The starting design is a 77-residue minibinder made of two helices joined by a short loop. Its target is inosine-5'-monophosphate dehydrogenase from a Terrabacteria-group organism, possibly just one domain of the enzyme.

Target sequence: MDHYSGLVYRVNHRELAHTISAFTIEGGDHFMLIRDLMTTNVLTCNESTTITEVAKQMSSQNVGSVPVVSGGKLSGIITDRDIVTKCIATGSDSHSMTVSSCMTKNPVTVSSDTDAHDAARMMATKQIRRLPVVDNGKLVGICALGDLAVVDIHVDEAGEALSGISEQTQLH

Starting binder: SEIEKIIEKYDRYIKRLQKEISFAREIYISLIDMAEKNPDDEEVQEAVEAKLDSILRLIKILKKLRRKREARVAELQ

Predicted complex (target, then binder):
Amino acid sequence: MDHYSGLVYRVNHRELAHTISAFTIEGGDHFMLIRDLMTTNVLTCNESTTITEVAKQMSSQNVGSVPVVSGGKLSGIITDRDIVTKCIATGSDSHSMTVSSCMTKNPVTVSSDTDAHDAARMMATKQIRRLPVVDNGKLVGICALGDLAVVDIHVDEAGEALSGISEQTQLH
Amino acid sequence: SEIEKIIEKYDRYIKRLQKEISFAREIYISLIDMAEKNPDDEEVQEAVEAKLDSILRLIKILKKLRRKREARVAELQ
């Protein structure tokens, strides 16, 4: 099944990216910072949260990772892979084991002032699907792949330009 | 002239839109890089396709602005 789906969905994205360059201009300033893309209402847990508790959070919110905070500061990130490899696979008790025992310490983060395409490149290079955004040690947001994909921050400006230009001849 | 001022306004908007497409294209390339390393990952594939759709919408607007600009240039001829 996946074999046929892969063949049917083999769009040549590399070739499309090349073709798209005909509509670009080099040397321009960036328009987008991570603060413009990030989700600010972030599901978190603390270091004493049990593996069972965070697994329930992951399931209910349909996320594969949860930032771990202590005193408002980011102390790590716990992933579903961490749970599988460090708790389940080792035979540990998920009802008593805490996230601090399994979490990824010193996770990769960015500041809210980070250029969006630099952050996207980092996420691709390091294979990060949910990137914590940290200002002054404090977790201020998270940037997920979906945030990168769907935000057209300047669509309203383009729409206004089109509308304003179109209507000048109609307004006298 | 008034027509020349309108053409200059189109040129400024077109340039802004081209810069936006350029930034969106760089994100698209990064998502493509991730998708190639994760060929069976539906989340990554959806992100690639969504960004492409976003870029195509911007290109449609850009093409419309270019057509309107050329119509104004023709008025000078």

All structures and binding changes here are computed, with none confirmed by measurement.

Both binder helices lie against the target. The first runs past target I25, I20 and H117, and its D33 and E36 form salt bridges with target R14. The binder's loop meets target Q127 and R129, and the second helix returns past target L145, A149 and F23. Each variant is built on, and compared with, the best design so far: the incumbent.

## Variant 1: L62->M

Weaker or stronger: the binder with L62->M?

Prediction: Neither, so the incumbent stays.

Leucine on the second helix rests against target F23, and methionine does the same. Either flexible or branched, a hydrophobic side chain of this size seems to suit the ring.

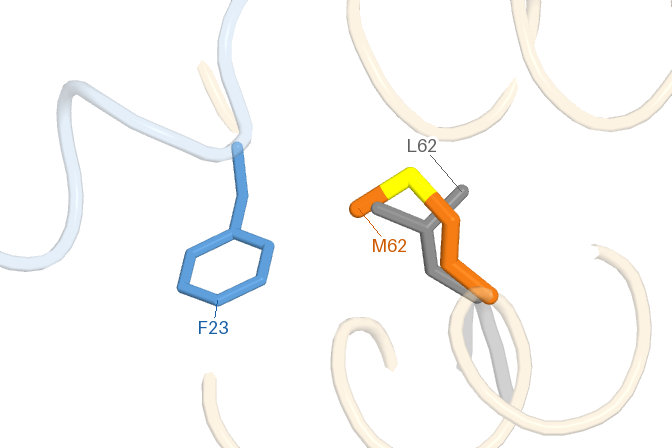
L62->M beside target F23, with the old side chain gray, the new one orange and target residues blue. These views use one predicted model apiece and draw its polar contacts as dashes; only those that persist from model to model count as bonds in the text.

## Variant 2: K68->R

Is K68->R expected to increase affinity?

Prediction: No, little change is expected, and lysine stays.

Lysine, late in the second helix, touches target L162 and hydrogen-bonds to target S166. Arginine instead bonds to the backbone of target S163, apparently an even trade.

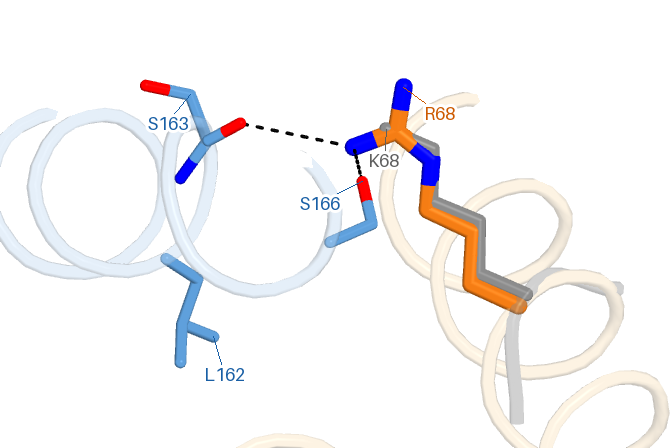
K68->R with target L162, S163 and S166.

## Variant 3: F23->Y

Should the F23->Y variant bind worse than the incumbent?

Prediction: No, about the same, and it is not kept.

The binder's F23, on the first helix, lies against target H30 and H117. Tyrosine contacts target F31, M32, D115 and H117, hydrogen-bonding to D115 and the backbones of M32 and A116. These bonds bring no clear gain, perhaps because burying a hydroxyl also costs its bonds to water.

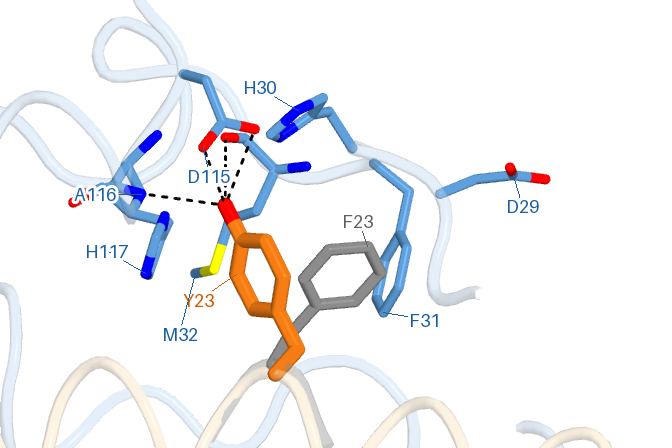
F23->Y among target H30, F31, M32, D115, A116 and H117.

## Variant 4: E43->Y and A50->Y

How does the variant with E43->Y and A50->Y fare against the incumbent?

Prediction: It fares worse and is dropped.

Both sites are on the second helix. Y43 keeps glutamate's contact with target L145 and bonds to the backbone of target G146. Y50 touches target A149, as alanine does, plus V150. However, binder N38 loses its hydrogen bond to target R129, and binder A47 leaves target L145. The rings may crowd this patch, though either could be responsible.

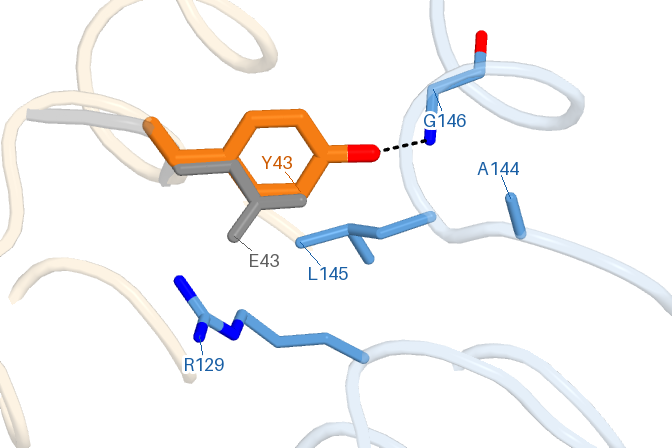
E43->Y near target R129, L145 and G146.

## Variant 5: Y13->A and E20->Y

What do Y13->A and E20->Y do to the bound state?

Prediction: They stabilise it, making this the new incumbent.

On the first helix, Y13 leans on target A161, whereas alanine only grazes A161 and I165. E20 contacts target H154 and bonds to its backbone; tyrosine instead meets target F31. Pairing aromatic rings may help, but the mutations arrive together, so neither earns the credit alone.

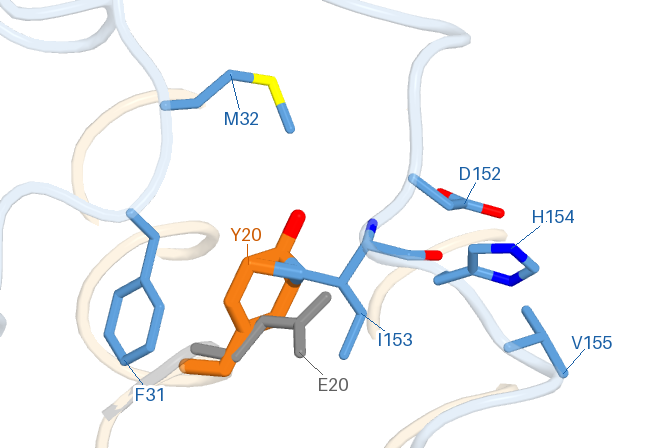
E20->Y with target F31, M32 and H154.

## Variant 6: K9->Q

Does K9->Q damage binding?

Prediction: It doesn't; binding improves, and Q9 joins the incumbent.

Lysine, early in the first helix, touches target Q168. Glutamine hydrogen-bonds to that residue and contacts target I165, while binder A47 regains target L145. A neutral amide, able to both donate and accept hydrogen bonds, may fit here better than a charge.

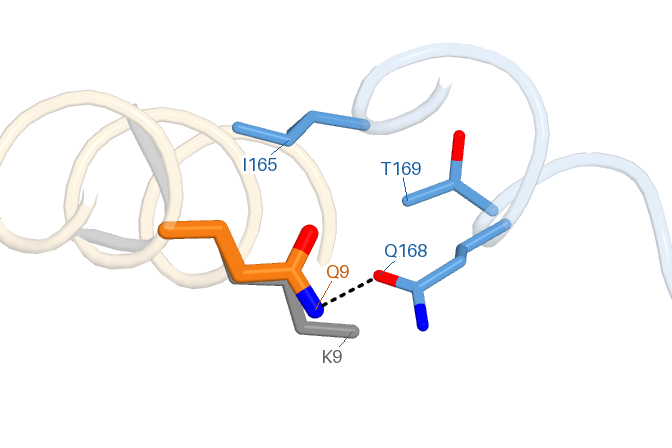
K9->Q beside target I165, Q168 and T169.

## Variant 7: F23->Y and L31->I

Weaker or stronger: the binder with F23->Y and L31->I?

Prediction: Stronger, and both are carried forward.

Binder F23 now sits against target F31, M32 and H117. Tyrosine keeps those neighbours and adds hydrogen bonds to target D115 and the backbones of M32, A116 and H117. Further along the first helix, L31 scarcely reaches target L145, while isoleucine nestles against L145 and A149.

Since F23->Y alone was neutral, the snugger isoleucine is a tempting explanation. But the surrounding binder has changed since then, so the gain belongs to the pair.

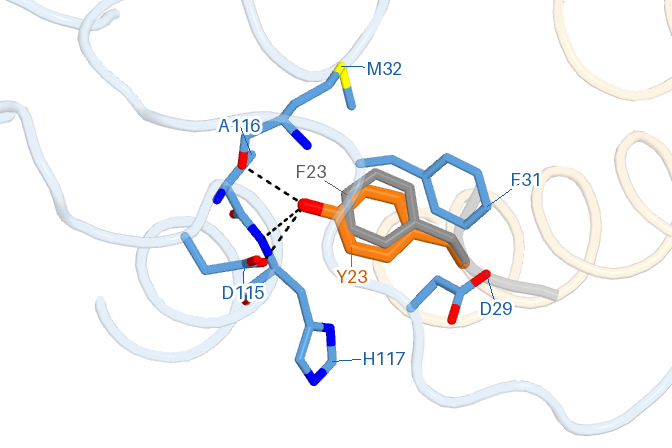
F23->Y with target F31, M32, D115, A116 and H117.

## Variant 8: K51->W

Is K51->W expected to increase affinity?

Prediction: No, a large decrease is expected, so lysine remains.

From the second helix, K51 touches target A149 and bonds to the backbone of target L148. Tryptophan contacts target A120, L148 and A149 and bonds to the backbone of L145, but the whole binder shifts. Binder K19 and Y23 lose target F31, and Y23 loses its bond to target M32. The bulky ring probably finds room at the expense of contacts elsewhere.

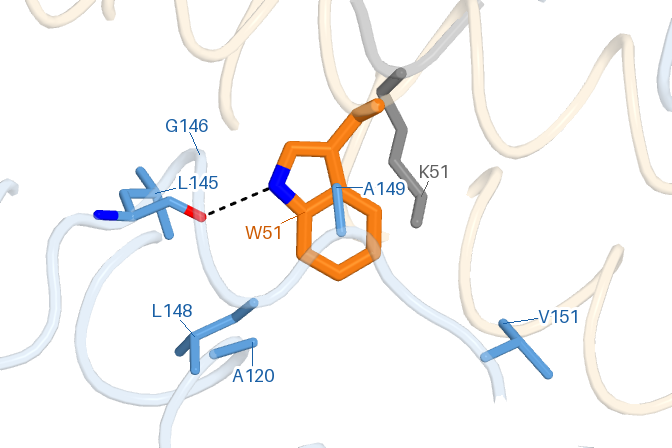
K51->W among target A120, L145, L148 and A149.

## Variant 9: Y23->F and I31->T

Should the variant with Y23->F and I31->T bind worse than the incumbent?

Prediction: Yes, far worse, and it is discarded.

No reliable bound arrangement emerges, so the new contacts are unknown. Phenylalanine lacks the hydroxyl that Y23 offers target D115, and threonine is smaller and more polar than the isoleucine against target L145 and A149. Earlier incumbents tolerate phenylalanine, which casts suspicion on threonine without isolating it.

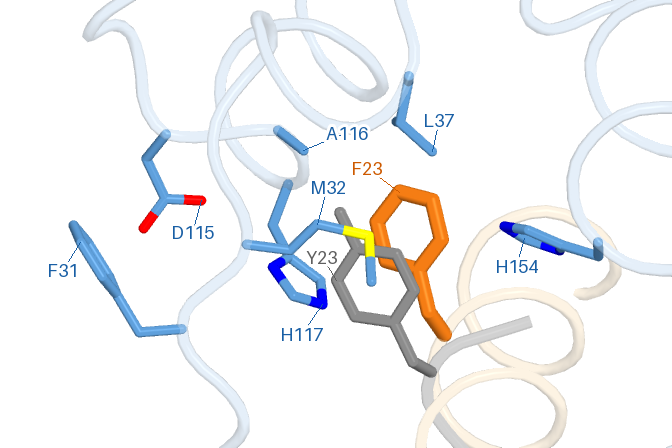
Y23->F with target F31, M32, D115 and H117.

## Variant 10: Q18->L and E26->H

How does the variant with Q18->L and E26->H compare with the incumbent?

Prediction: It fares about equally, and neither mutation is kept.

On the first helix, leucine retains glutamine's contacts with target T24 and I25, adding target F23 and a backbone-to-backbone bond with I25. Histidine touches target H117, just as glutamate does. Elsewhere, target D152 swaps its salt bridge with binder R57 for a hydrogen bond with binder Y20. The changes may simply balance.

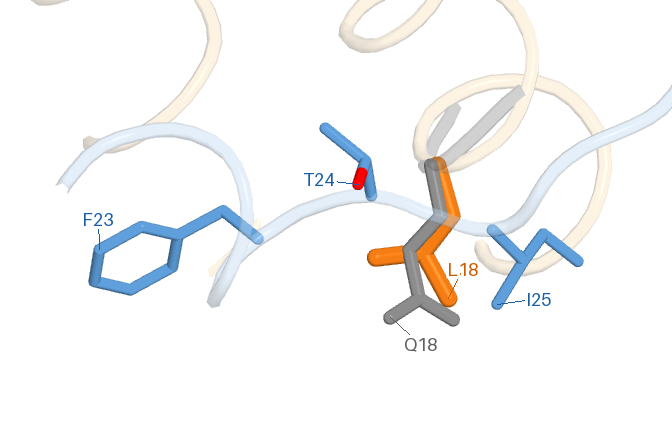
Q18->L beside target F23, T24 and I25.

## Variant 11: K19->N and I21->D

How do K19->N and I21->D affect the bound state?

Prediction: They destabilise it greatly, and the incumbent stands.

K19 stretches along target I25, G27 and F31; the shorter asparagine touches H30 instead. I21 contacts target T24, whereas aspartate only brushes target S21. Neighbours on the first helix let go too: K15 loses target I25, and Q18 and S22 lose target T24. Short polar side chains seem to cover this loop poorly, though their separate effects are unknown.

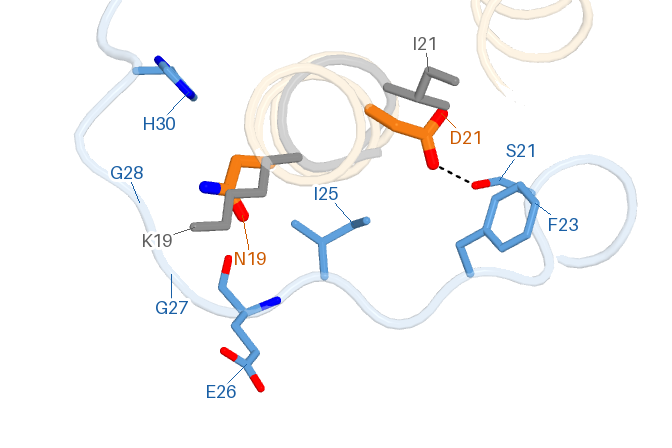
K19->N and I21->D near target S21, I25, G27 and H30.

## Variant 12: R25->L

Does R25->L damage binding?

Prediction: It does; binding suffers, so arginine stays.

R25, midway along the first helix, lies against target I20 and S21 and hydrogen-bonds to the backbone of target A17. Leucine touches all these residues but cannot make that bond, which probably explains the loss.

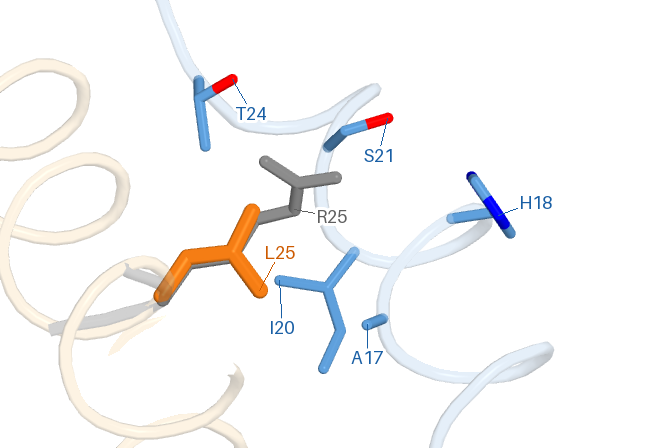
R25->L with target A17, I20 and S21.

## Variant 13: S30->T and K64->E

Weaker or stronger: the binder with S30->T and K64->E?

Prediction: Neither, and the incumbent is unchanged.

On the first helix, threonine adds target R121 to serine's contact with A120. On the second, glutamate reaches target L162, where lysine has no lasting partner. Losses elsewhere may offset this: binder I27 leaves target A120, and binder I31 leaves target A149.

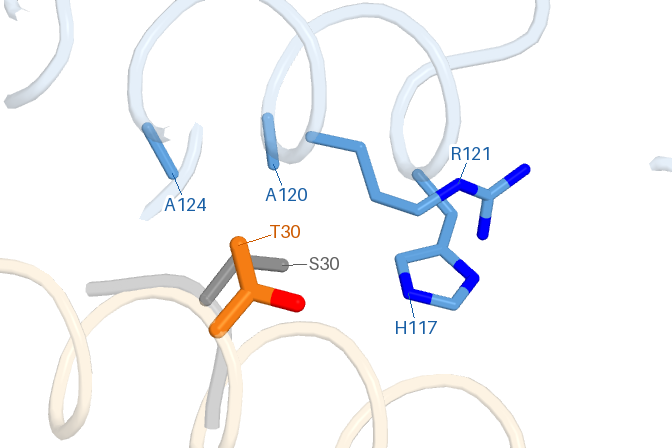
S30->T near target A120 and R121.

## Variant 14: Y20->Q and K63->L

Are Y20->Q and K63->L expected to increase affinity?

Prediction: No, little change is expected, and neither is adopted.

Y20 contacts target F31 and M32; glutamine keeps F31 and trades M32 for I153. On the second helix, K63 lies against target F23, which leucine hardly reaches. An aromatic ring therefore seems dispensable at binder position 20, at least in this combination.

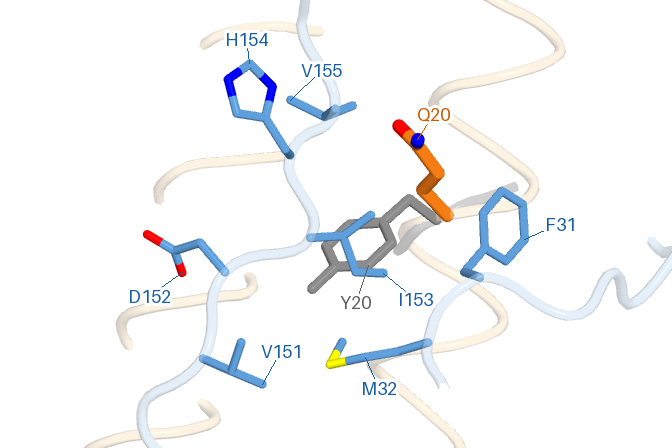
Y20->Q with target F31, M32 and I153.

## Variant 15: I31->V and I55->M

Should the variant with I31->V and I55->M bind worse than the incumbent?

Prediction: Yes, far worse, so both isoleucines stay.

The model cannot place this binder with confidence. Valine shortens the side chain facing target L145 and A149, while methionine replaces the second helix's branched contact with target I20. Both remain hydrophobic, suggesting that shape matters at one or both sites.

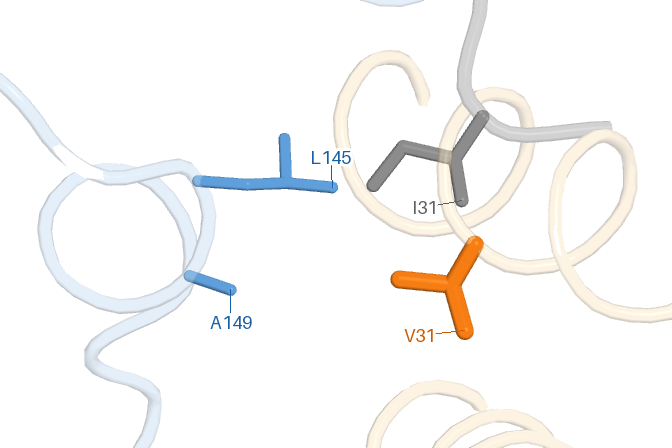
I31->V beside target L145 and A149.

## Variant 16: I55->Y

How does the I55->Y variant fare against the incumbent?

Prediction: It fares far worse and is set aside.

Tyrosine touches target I20, as isoleucine does. Binder K19 loses target G27, but other contacts appear, including binder I27 with target L148. The contacts don't explain so large a drop; a poor fit for the bigger ring is one possibility.

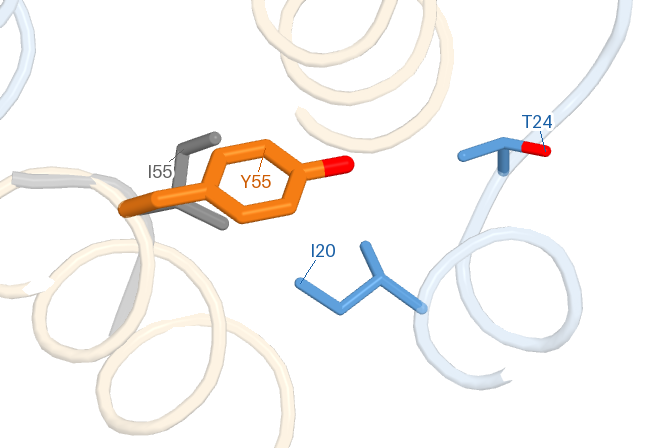
I55->Y with target I20 and T24.

## What the target wants

The best design is variant 7, carrying K9->Q, Y13->A, E20->Y, F23->Y and L31->I. It is predicted to bind far better than the start, with a confidently modelled interface.

Final binder: SEIEKIIEQYDRAIKRLQKYISYAREIYISIIDMAEKNPDDEEVQEAVEAKLDSILRLIKILKKLRRKREARVAELQ

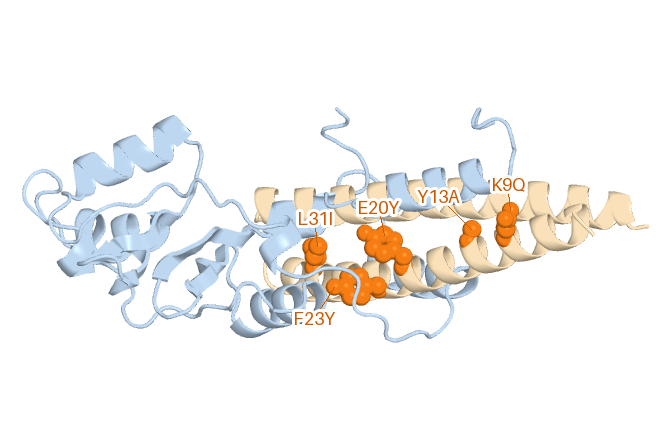
The final complex, with the target pale blue, the binder pale orange and side chains that differ from the start as orange spheres.

The predictions favor isoleucine at binder position 31, against target L145 and A149, and at 55, against target I20. They favor long side chains with polar tips at R25 and K51, which bond to the target's backbone, and keeping K19 and I21 along the loop around target T24 and I25. Binder Y23 supplies hydrogen bonds around target D115, though its gain appears only alongside I31. Glutamine is favored at 9, although its contacts do not persist in the final model.

Binder D33 and E36 pair with target R14, and binder D41 with target R129, but no variant tests them. Binder positions 18, 20, 26, 30, 62, 63, 64 and 68 look more forgiving, mostly on evidence from paired mutations.

The predictions disfavor large rings at binder positions 51 and 55, tyrosines at 43 and 50 together, and short polar residues at 19 and 21 together. Shrinking I31 also looks risky, though it is never tried alone. Overall, they favor a close fit that preserves neighbouring contacts over added bulk.